# Tuning an antibody Fv against Synechocystis ssl0461

The starting design is an antibody Fv that finds no well-defined position on its target, the uncharacterized protein ssl0461 from Synechocystis sp. All structures and outcomes here are computed predictions, and none has been measured.

Target: MSCRRLSTSGVLSMSVQNLSKQDVAALTAEDVAQLAQRLENDDYTDAFEGLRDWHLLRAIAFQREDLAEPYLYLLDNETYDEA

Starting Fv: VH: EVQLVESGGGLVQPGGSLRLSCAASGFTFSKFEMNWVRQAPGKGLEWVGEIWFILNFPTTHYAESVKGRFTISRDDSKNSLYLQMNSLKTEDTAVYYCAREVYYYFVDDDSDLSQAPWGQGTTVTVSS VL: DIVMTQTPLSLSVTPGQPASISCKSSQSFEDSFFGYYINWVLQKPGQSPQRLIYEVSNRASGVPDRFSGSGSGTDFTLKISRVEAEDVGVYYCMQSLFKPTFGQGTKLEIK

A model of the two together, with the target as the first chain:
């Protein structure tokens, strides 16, 4: 049985403060890749939208290292500070 | 009981160097982001920087006032946090505290999300 | 940087009376996600700082229920329903969303 797939909208609606083990367990590599693509594009219109995605990727990295490992470079302070 | 104990403070001349340590106990040190915060005499609190690890990948952030001069490190096998301070200036004179980040995106029963320990501080004086 | 501005900077209160401290941020925390990064810290005379409130309104372990936090957007408030002598010290609001910053502090004294 595969975990329920989160869409791009589903990932955007997740609360980092309330991110449960079950929510993280349901994430797929495709979900995280979509999140990483948003961070890579840095095409945010809201002042805090990028920071929300950054914090979400960071939370995923702490709980699902397997999914986040290819994208740890996006947590680099220099890359994000320049955005 | 969660405890943080800073050490390594002292008197140093401008341009000098000093290394501070923070010994942690009573919690799973490797699971937490750690911070340095300072307080100049008669002034308020100022964040200095943070450090956390994922897959042995260190991530640090620094206040602009110390970037390039201060380096934060940690040794999880020794439950220890460090602050290497180089090119010290008189405005770096302060009490330095280590602090554990309280939470907020780890849903983990091992965490005491209601606890926010700070150490007792160690004093750094930069003076001619 | 996110600037946190506290008012008042000094407060003198008769024991048993309420106290209220305001904290304004330079950036809105209107998104519920960002509102959870607001903390309040107390430094009693001669002591290390201690957290009082995390996530806007949650009391840290051991903090009496006479302390309460509230707020949203740019406006956050710490209230003490009945001030006691042990409450003297300097109160700081703090954001921990990105590169944490503190307010200037509010010194609470007993009259």

Residues are numbered sequentially along each chain, without an antibody numbering scheme. Each candidate is built on the current lead, initially the starting design, and compared with it.

## Heavy-chain T59V, light-chain Y36E and K99R

Heavy-chain T59V in CDR-H2, with light-chain Y36E in CDR-L1 and K99R in CDR-L3, is predicted to bind more weakly. Neither design is placed reliably, so contacts cannot explain the loss. The changes are dropped.

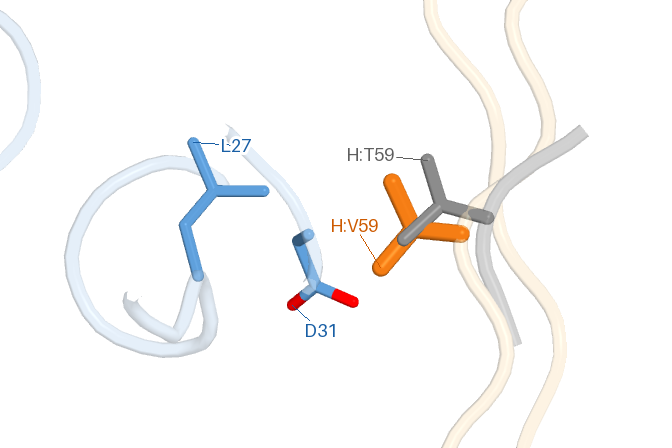
Heavy-chain T59V near target L27 and D31, with the old binder overlaid on the new pose, the old side chain gray, the new one orange and target residues blue. Each close-up shows one of several predicted models, with close polar atoms joined by dashes; the description keeps to bonds found in a majority of the models.

## Heavy-chain L55V

With heavy-chain L55V in CDR-H2, the modelled interaction gets stronger. The Fv now adopts a defined pose, in which the V55 backbone hydrogen-bonds to target E65. Since that bond uses the main chain, the shorter, beta-branched valine may help by shaping the loop. This candidate becomes the current lead.

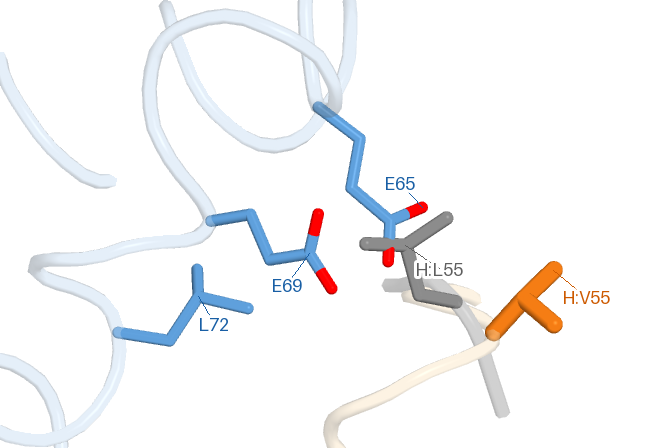
Heavy-chain L55V with target E65, E69 and L72.

## Heavy-chain W52M, F57R and Y104W

Combining heavy-chain W52M and F57R in CDR-H2 with Y104W in CDR-H3 leaves predicted binding about the same. Methionine keeps the tryptophan's contacts with target W54 and R58 but loses F62 and L75. Arginine only grazes target D76, where phenylalanine rests against L72 and D76.

Meanwhile, position 104 trades target V16 for L19, S20, V24 and A59, and the shifted pose brings salt bridges from heavy-chain K31 and E33 to target E65 and R58. Gains and losses may cancel. The current lead stays.

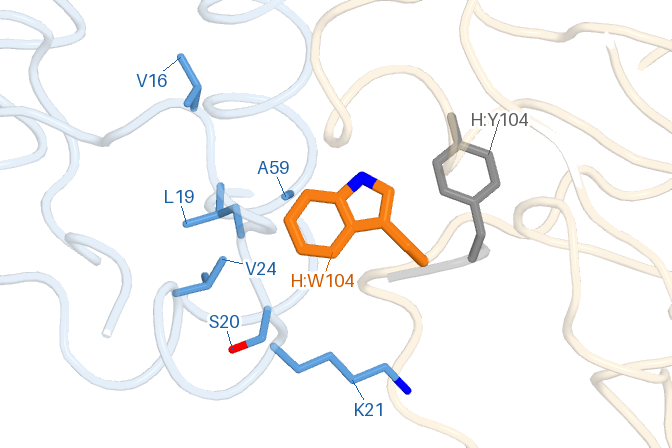
Heavy-chain Y104W with target V16, L19, S20, V24 and A59.

## Light-chain Y36S

The modelled interface deteriorates with light-chain Y36S. The tyrosine only brushes target Q17, yet with serine the pose becomes uncertain. So slight a contact hardly explains this, though the ring might support CDR-L1. Tyrosine is retained.

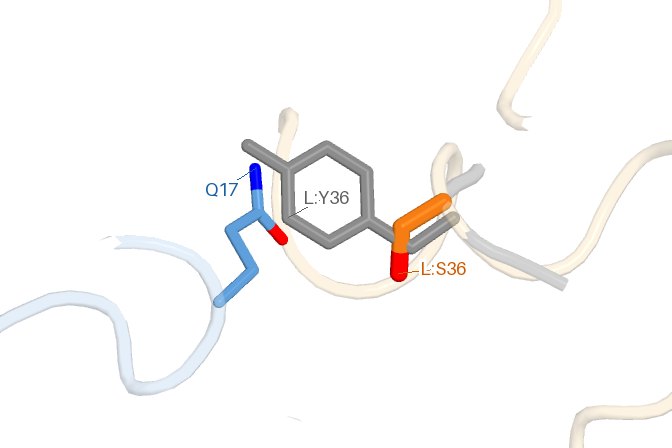
Light-chain Y36S beside target Q17.

## Heavy-chain E33D and W52M, light-chain S32P

The candidate carrying heavy-chain E33D and W52M plus light-chain S32P is predicted to bind far more weakly. In the current lead, E33 in CDR-H1 lightly touches target R58 and F62, both also contacted by W52, while S32 in CDR-L1 skims target Q17.

No dependable pose survives. A shorter acid, a lost ring or a proline-constrained loop could each contribute, and all are discarded.

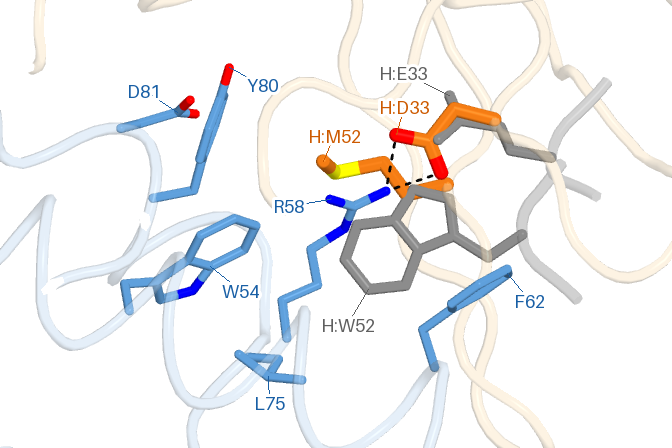
Heavy-chain W52M and E33D with target W54, R58, F62, L75, Y80 and D81.

## Heavy-chain N56Y

Heavy-chain N56Y makes the modelled interaction much weaker. This CDR-H2 asparagine hydrogen-bonds to target E65 through both backbone and side chain, and with tyrosine the Fv has no clear placement. The current lead seems to rely on that polar anchor, so the change is rejected.

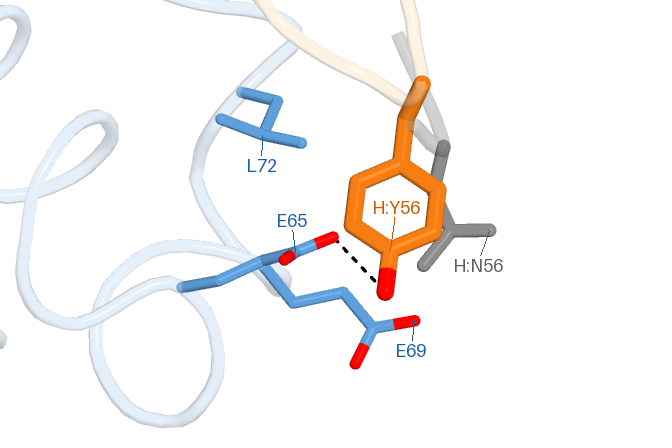
Heavy-chain N56Y with target E65, E69 and L72.

## Heavy-chain F57W

Predicted binding holds roughly steady with heavy-chain F57W. Tryptophan preserves the contacts with target L72 and D76, adds Y73 and hydrogen-bonds to the L72 backbone. The extra contacts bring no clear benefit, suggesting that phenylalanine is already large enough. It stays.

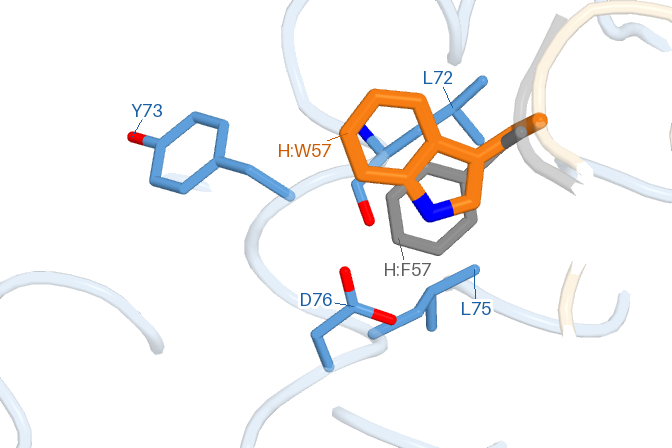
Heavy-chain F57W with target L72, Y73, L75 and D76.

## Heavy-chain W52D, N56Y and Y105V

With heavy-chain W52D, N56Y and Y105V, the modelled interface deteriorates sharply. Aspartate puts a charge where tryptophan covers a largely hydrophobic patch, and the asparagine bonded to target E65 is gone. In CDR-H3, valine replaces a ring lying against target V16, A59 and F62. The pose is too uncertain to apportion blame, and the candidate is set aside.

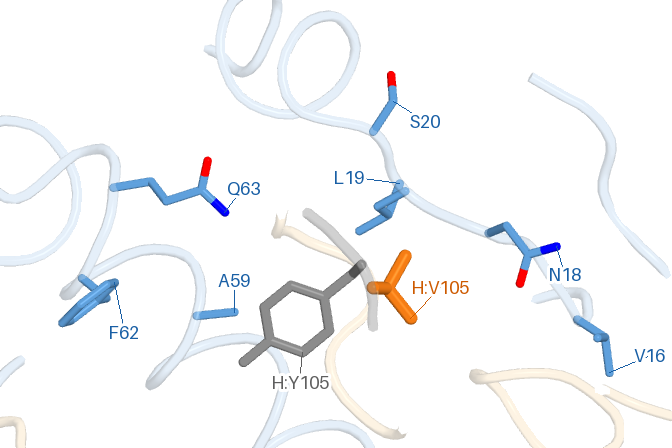
Heavy-chain Y105V with target V16, L19, A59, F62 and Q63.

## Light-chain D31Y, S32T and F33T

Changing CDR-L1 through light-chain D31Y, S32T and F33T gives far weaker predicted binding. Beforehand, D31 has no consistent partner, S32 grazes target Q17 and F33 leans on target R52. Afterwards, the Fv cannot be placed reliably. Aromatic rings pair well with arginine, so losing F33 is a plausible but unisolated cause. The loop stays as it is.

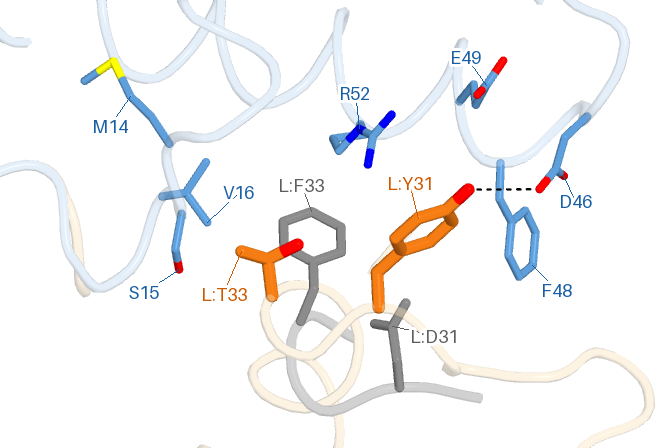
Light-chain F33T and D31Y with target M14, S15, V16, D46, F48, E49 and R52.

## Heavy-chain W52M

On its own, heavy-chain W52M is predicted to bind more weakly. Methionine again reaches target W54 and R58 but misses F62 and L75. As the pose shifts, heavy-chain I54 leaves target F62 and E65, and heavy-chain N56 loses its backbone bond to E65.

Gains such as a salt bridge from heavy-chain E33 to target R58 do not compensate. The broad, rigid indole probably spans this patch better than a flexible chain, and W52 is kept.

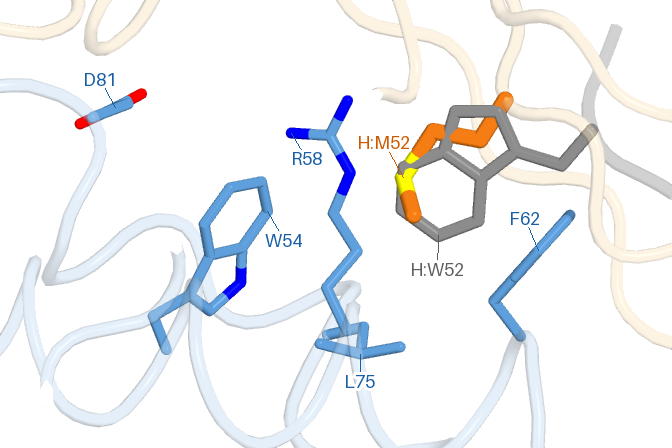
Heavy-chain W52M with target W54, R58, F62, L75 and D81.

## Heavy-chain N56R and F57M, light-chain L97I

The modelled interaction gets far weaker with heavy-chain N56R and F57M plus light-chain L97I. These replace the anchor to target E65, the ring against target L72 and D76, and a CDR-L3 leucine that contacts target L51 and H55 and bonds to H55 through its backbone. Without a trustworthy new pose, the cause remains open. Nothing carries forward.

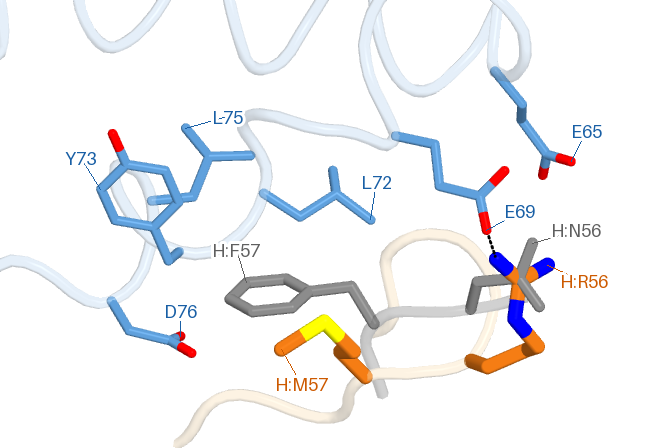
Heavy-chain F57M and N56R with target E65, E69, L72, Y73, L75 and D76.

## Heavy-chain V55A, F57I and F106L

Heavy-chain V55A, F57I and F106L together make little difference to predicted binding. Alanine keeps the backbone bond to target E65 and adds contact with E69, while isoleucine holds target L72 but loses D76. In CDR-H3, leucine swaps packing against target Q63 for A59 and F62, and bonds to Q63 through its backbone.

The pose also moves, giving heavy-chain E33 its salt bridge but costing heavy-chain N56 its backbone bond. The current lead is unchanged.

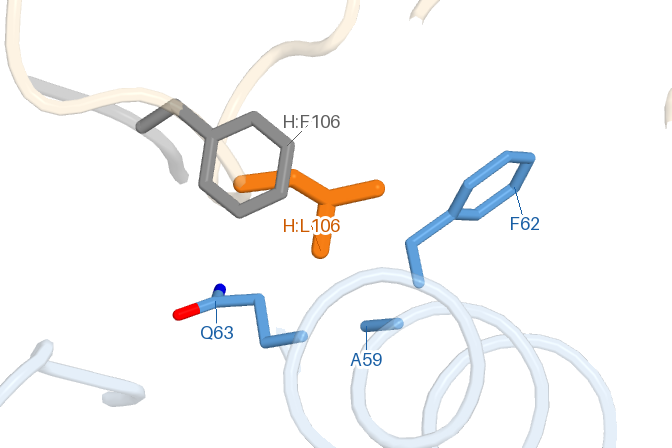
Heavy-chain F106L with target A59, F62 and Q63.

## Heavy-chain F106V

Heavy-chain F106V is predicted to bind more tightly. Phenylalanine meets only target Q63, whereas valine sits against both F62 and Q63, although heavy-chain Y105 loses its own contact with F62. A compact hydrophobic group may fit this helix surface more easily. This candidate takes over as the current lead.

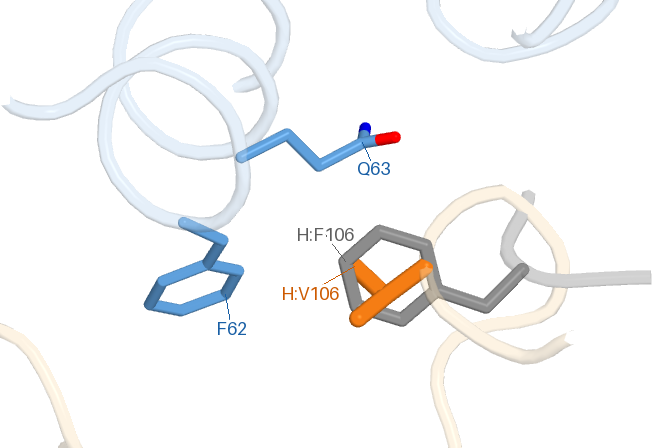
Heavy-chain F106V with target F62 and Q63.

## Heavy-chain N56Y and Y104W, light-chain L97V

With heavy-chain N56Y and Y104W plus light-chain L97V, the modelled interface improves greatly. Y104 has no persistent contact in the current lead, but tryptophan settles against target L19, S20, V24 and A59, a mostly nonpolar surface suited to a larger ring. V97 keeps target L51 and the backbone bond to H55, without packing against H55. Y56 gives up the bonds to target E65 and finds no stable partner.

Elsewhere, heavy-chain E50 and H61 engage target Y80, while heavy-chain K67 loses a salt bridge to target E82. W104 is a tempting explanation, but no candidate isolates it. Since N56Y alone is very damaging in an earlier lead, the other changes may make its anchor dispensable. All three enter the current lead.

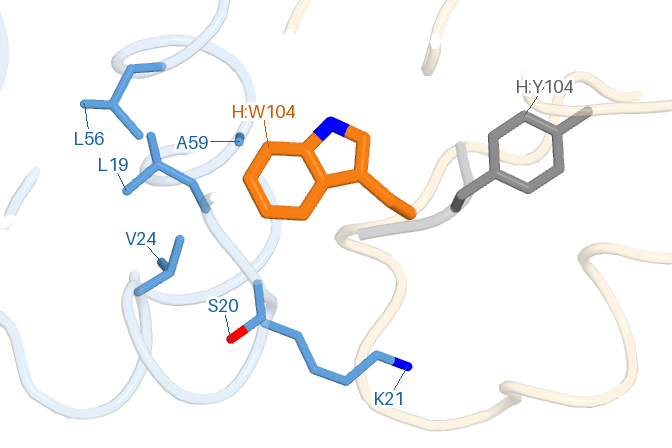
Heavy-chain Y104W with target L19, S20, K21, V24, L56 and A59.

## Light-chain V97Y

Light-chain V97Y is predicted to bind much more weakly. Tyrosine retains valine's contacts, adds packing against target H55 and forms hydrogen bonds with target R52 and Y80, so local contacts do not explain the drop. Its bulk may disturb the wider fit: heavy-chain E50 loses its bond to target Y80, and heavy-chain I54 and V55 lose packing against target A61 and E65. Valine stays.

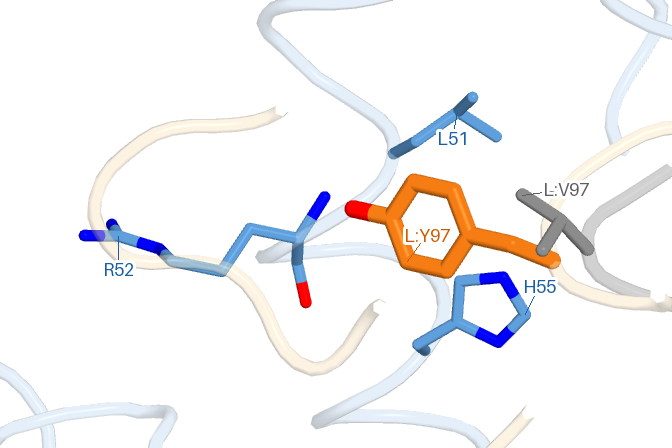
Light-chain V97Y with target L51, R52 and H55.

## Heavy-chain L55V, N56Y, Y104W and F106V with light-chain L97V

These changes make up the best design overall. It is predicted to bind far more tightly than the start, with moderate confidence in the modelled interface.

Final Fv: VH: EVQLVESGGGLVQPGGSLRLSCAASGFTFSKFEMNWVRQAPGKGLEWVGEIWFIVYFPTTHYAESVKGRFTISRDDSKNSLYLQMNSLKTEDTAVYYCAREVYWYVVDDDSDLSQAPWGQGTTVTVSS VL: DIVMTQTPLSLSVTPGQPASISCKSSQSFEDSFFGYYINWVLQKPGQSPQRLIYEVSNRASGVPDRFSGSGSGTDFTLKISRVEAEDVGVYYCMQSVFKPTFGQGTKLEIK

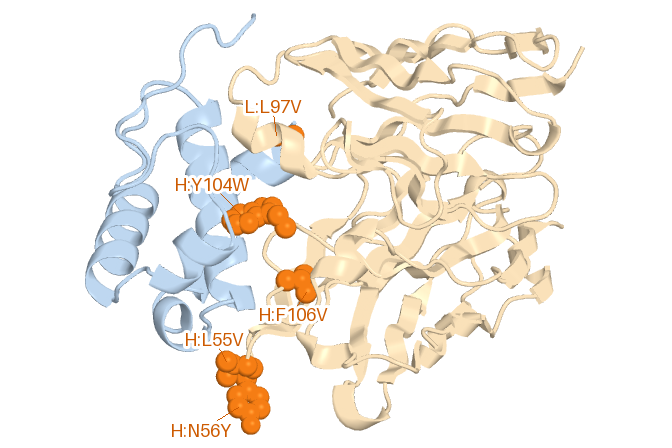
The final complex, with the target pale blue, the binder pale orange and side chains that differ from the start as orange spheres.

## What this target wants

On the heavy chain, the predictions favor tryptophan at 52, across target W54, R58, F62 and L75, and probably at 104, against target L19, V24 and A59. They prefer compact valines at 55 and 106, and tolerate phenylalanine or tryptophan at 57. In the final model, acidic heavy-chain E33 and E50 pair with target R58 and Y80.

On the light chain, the favored design sets aromatic F29, F33, F34 and F98 against the target helix running through F48, L51, R52 and H55, with light-chain D31 salt-bridged to R52. It keeps a ring at 36 and a modest aliphatic residue at 97.

The predictions argue against shrinking heavy-chain W52 or light-chain Y36, placing a bulky ring at light-chain 97, or replacing heavy-chain N56 without support elsewhere. Added contacts alone do not guarantee tighter predicted binding.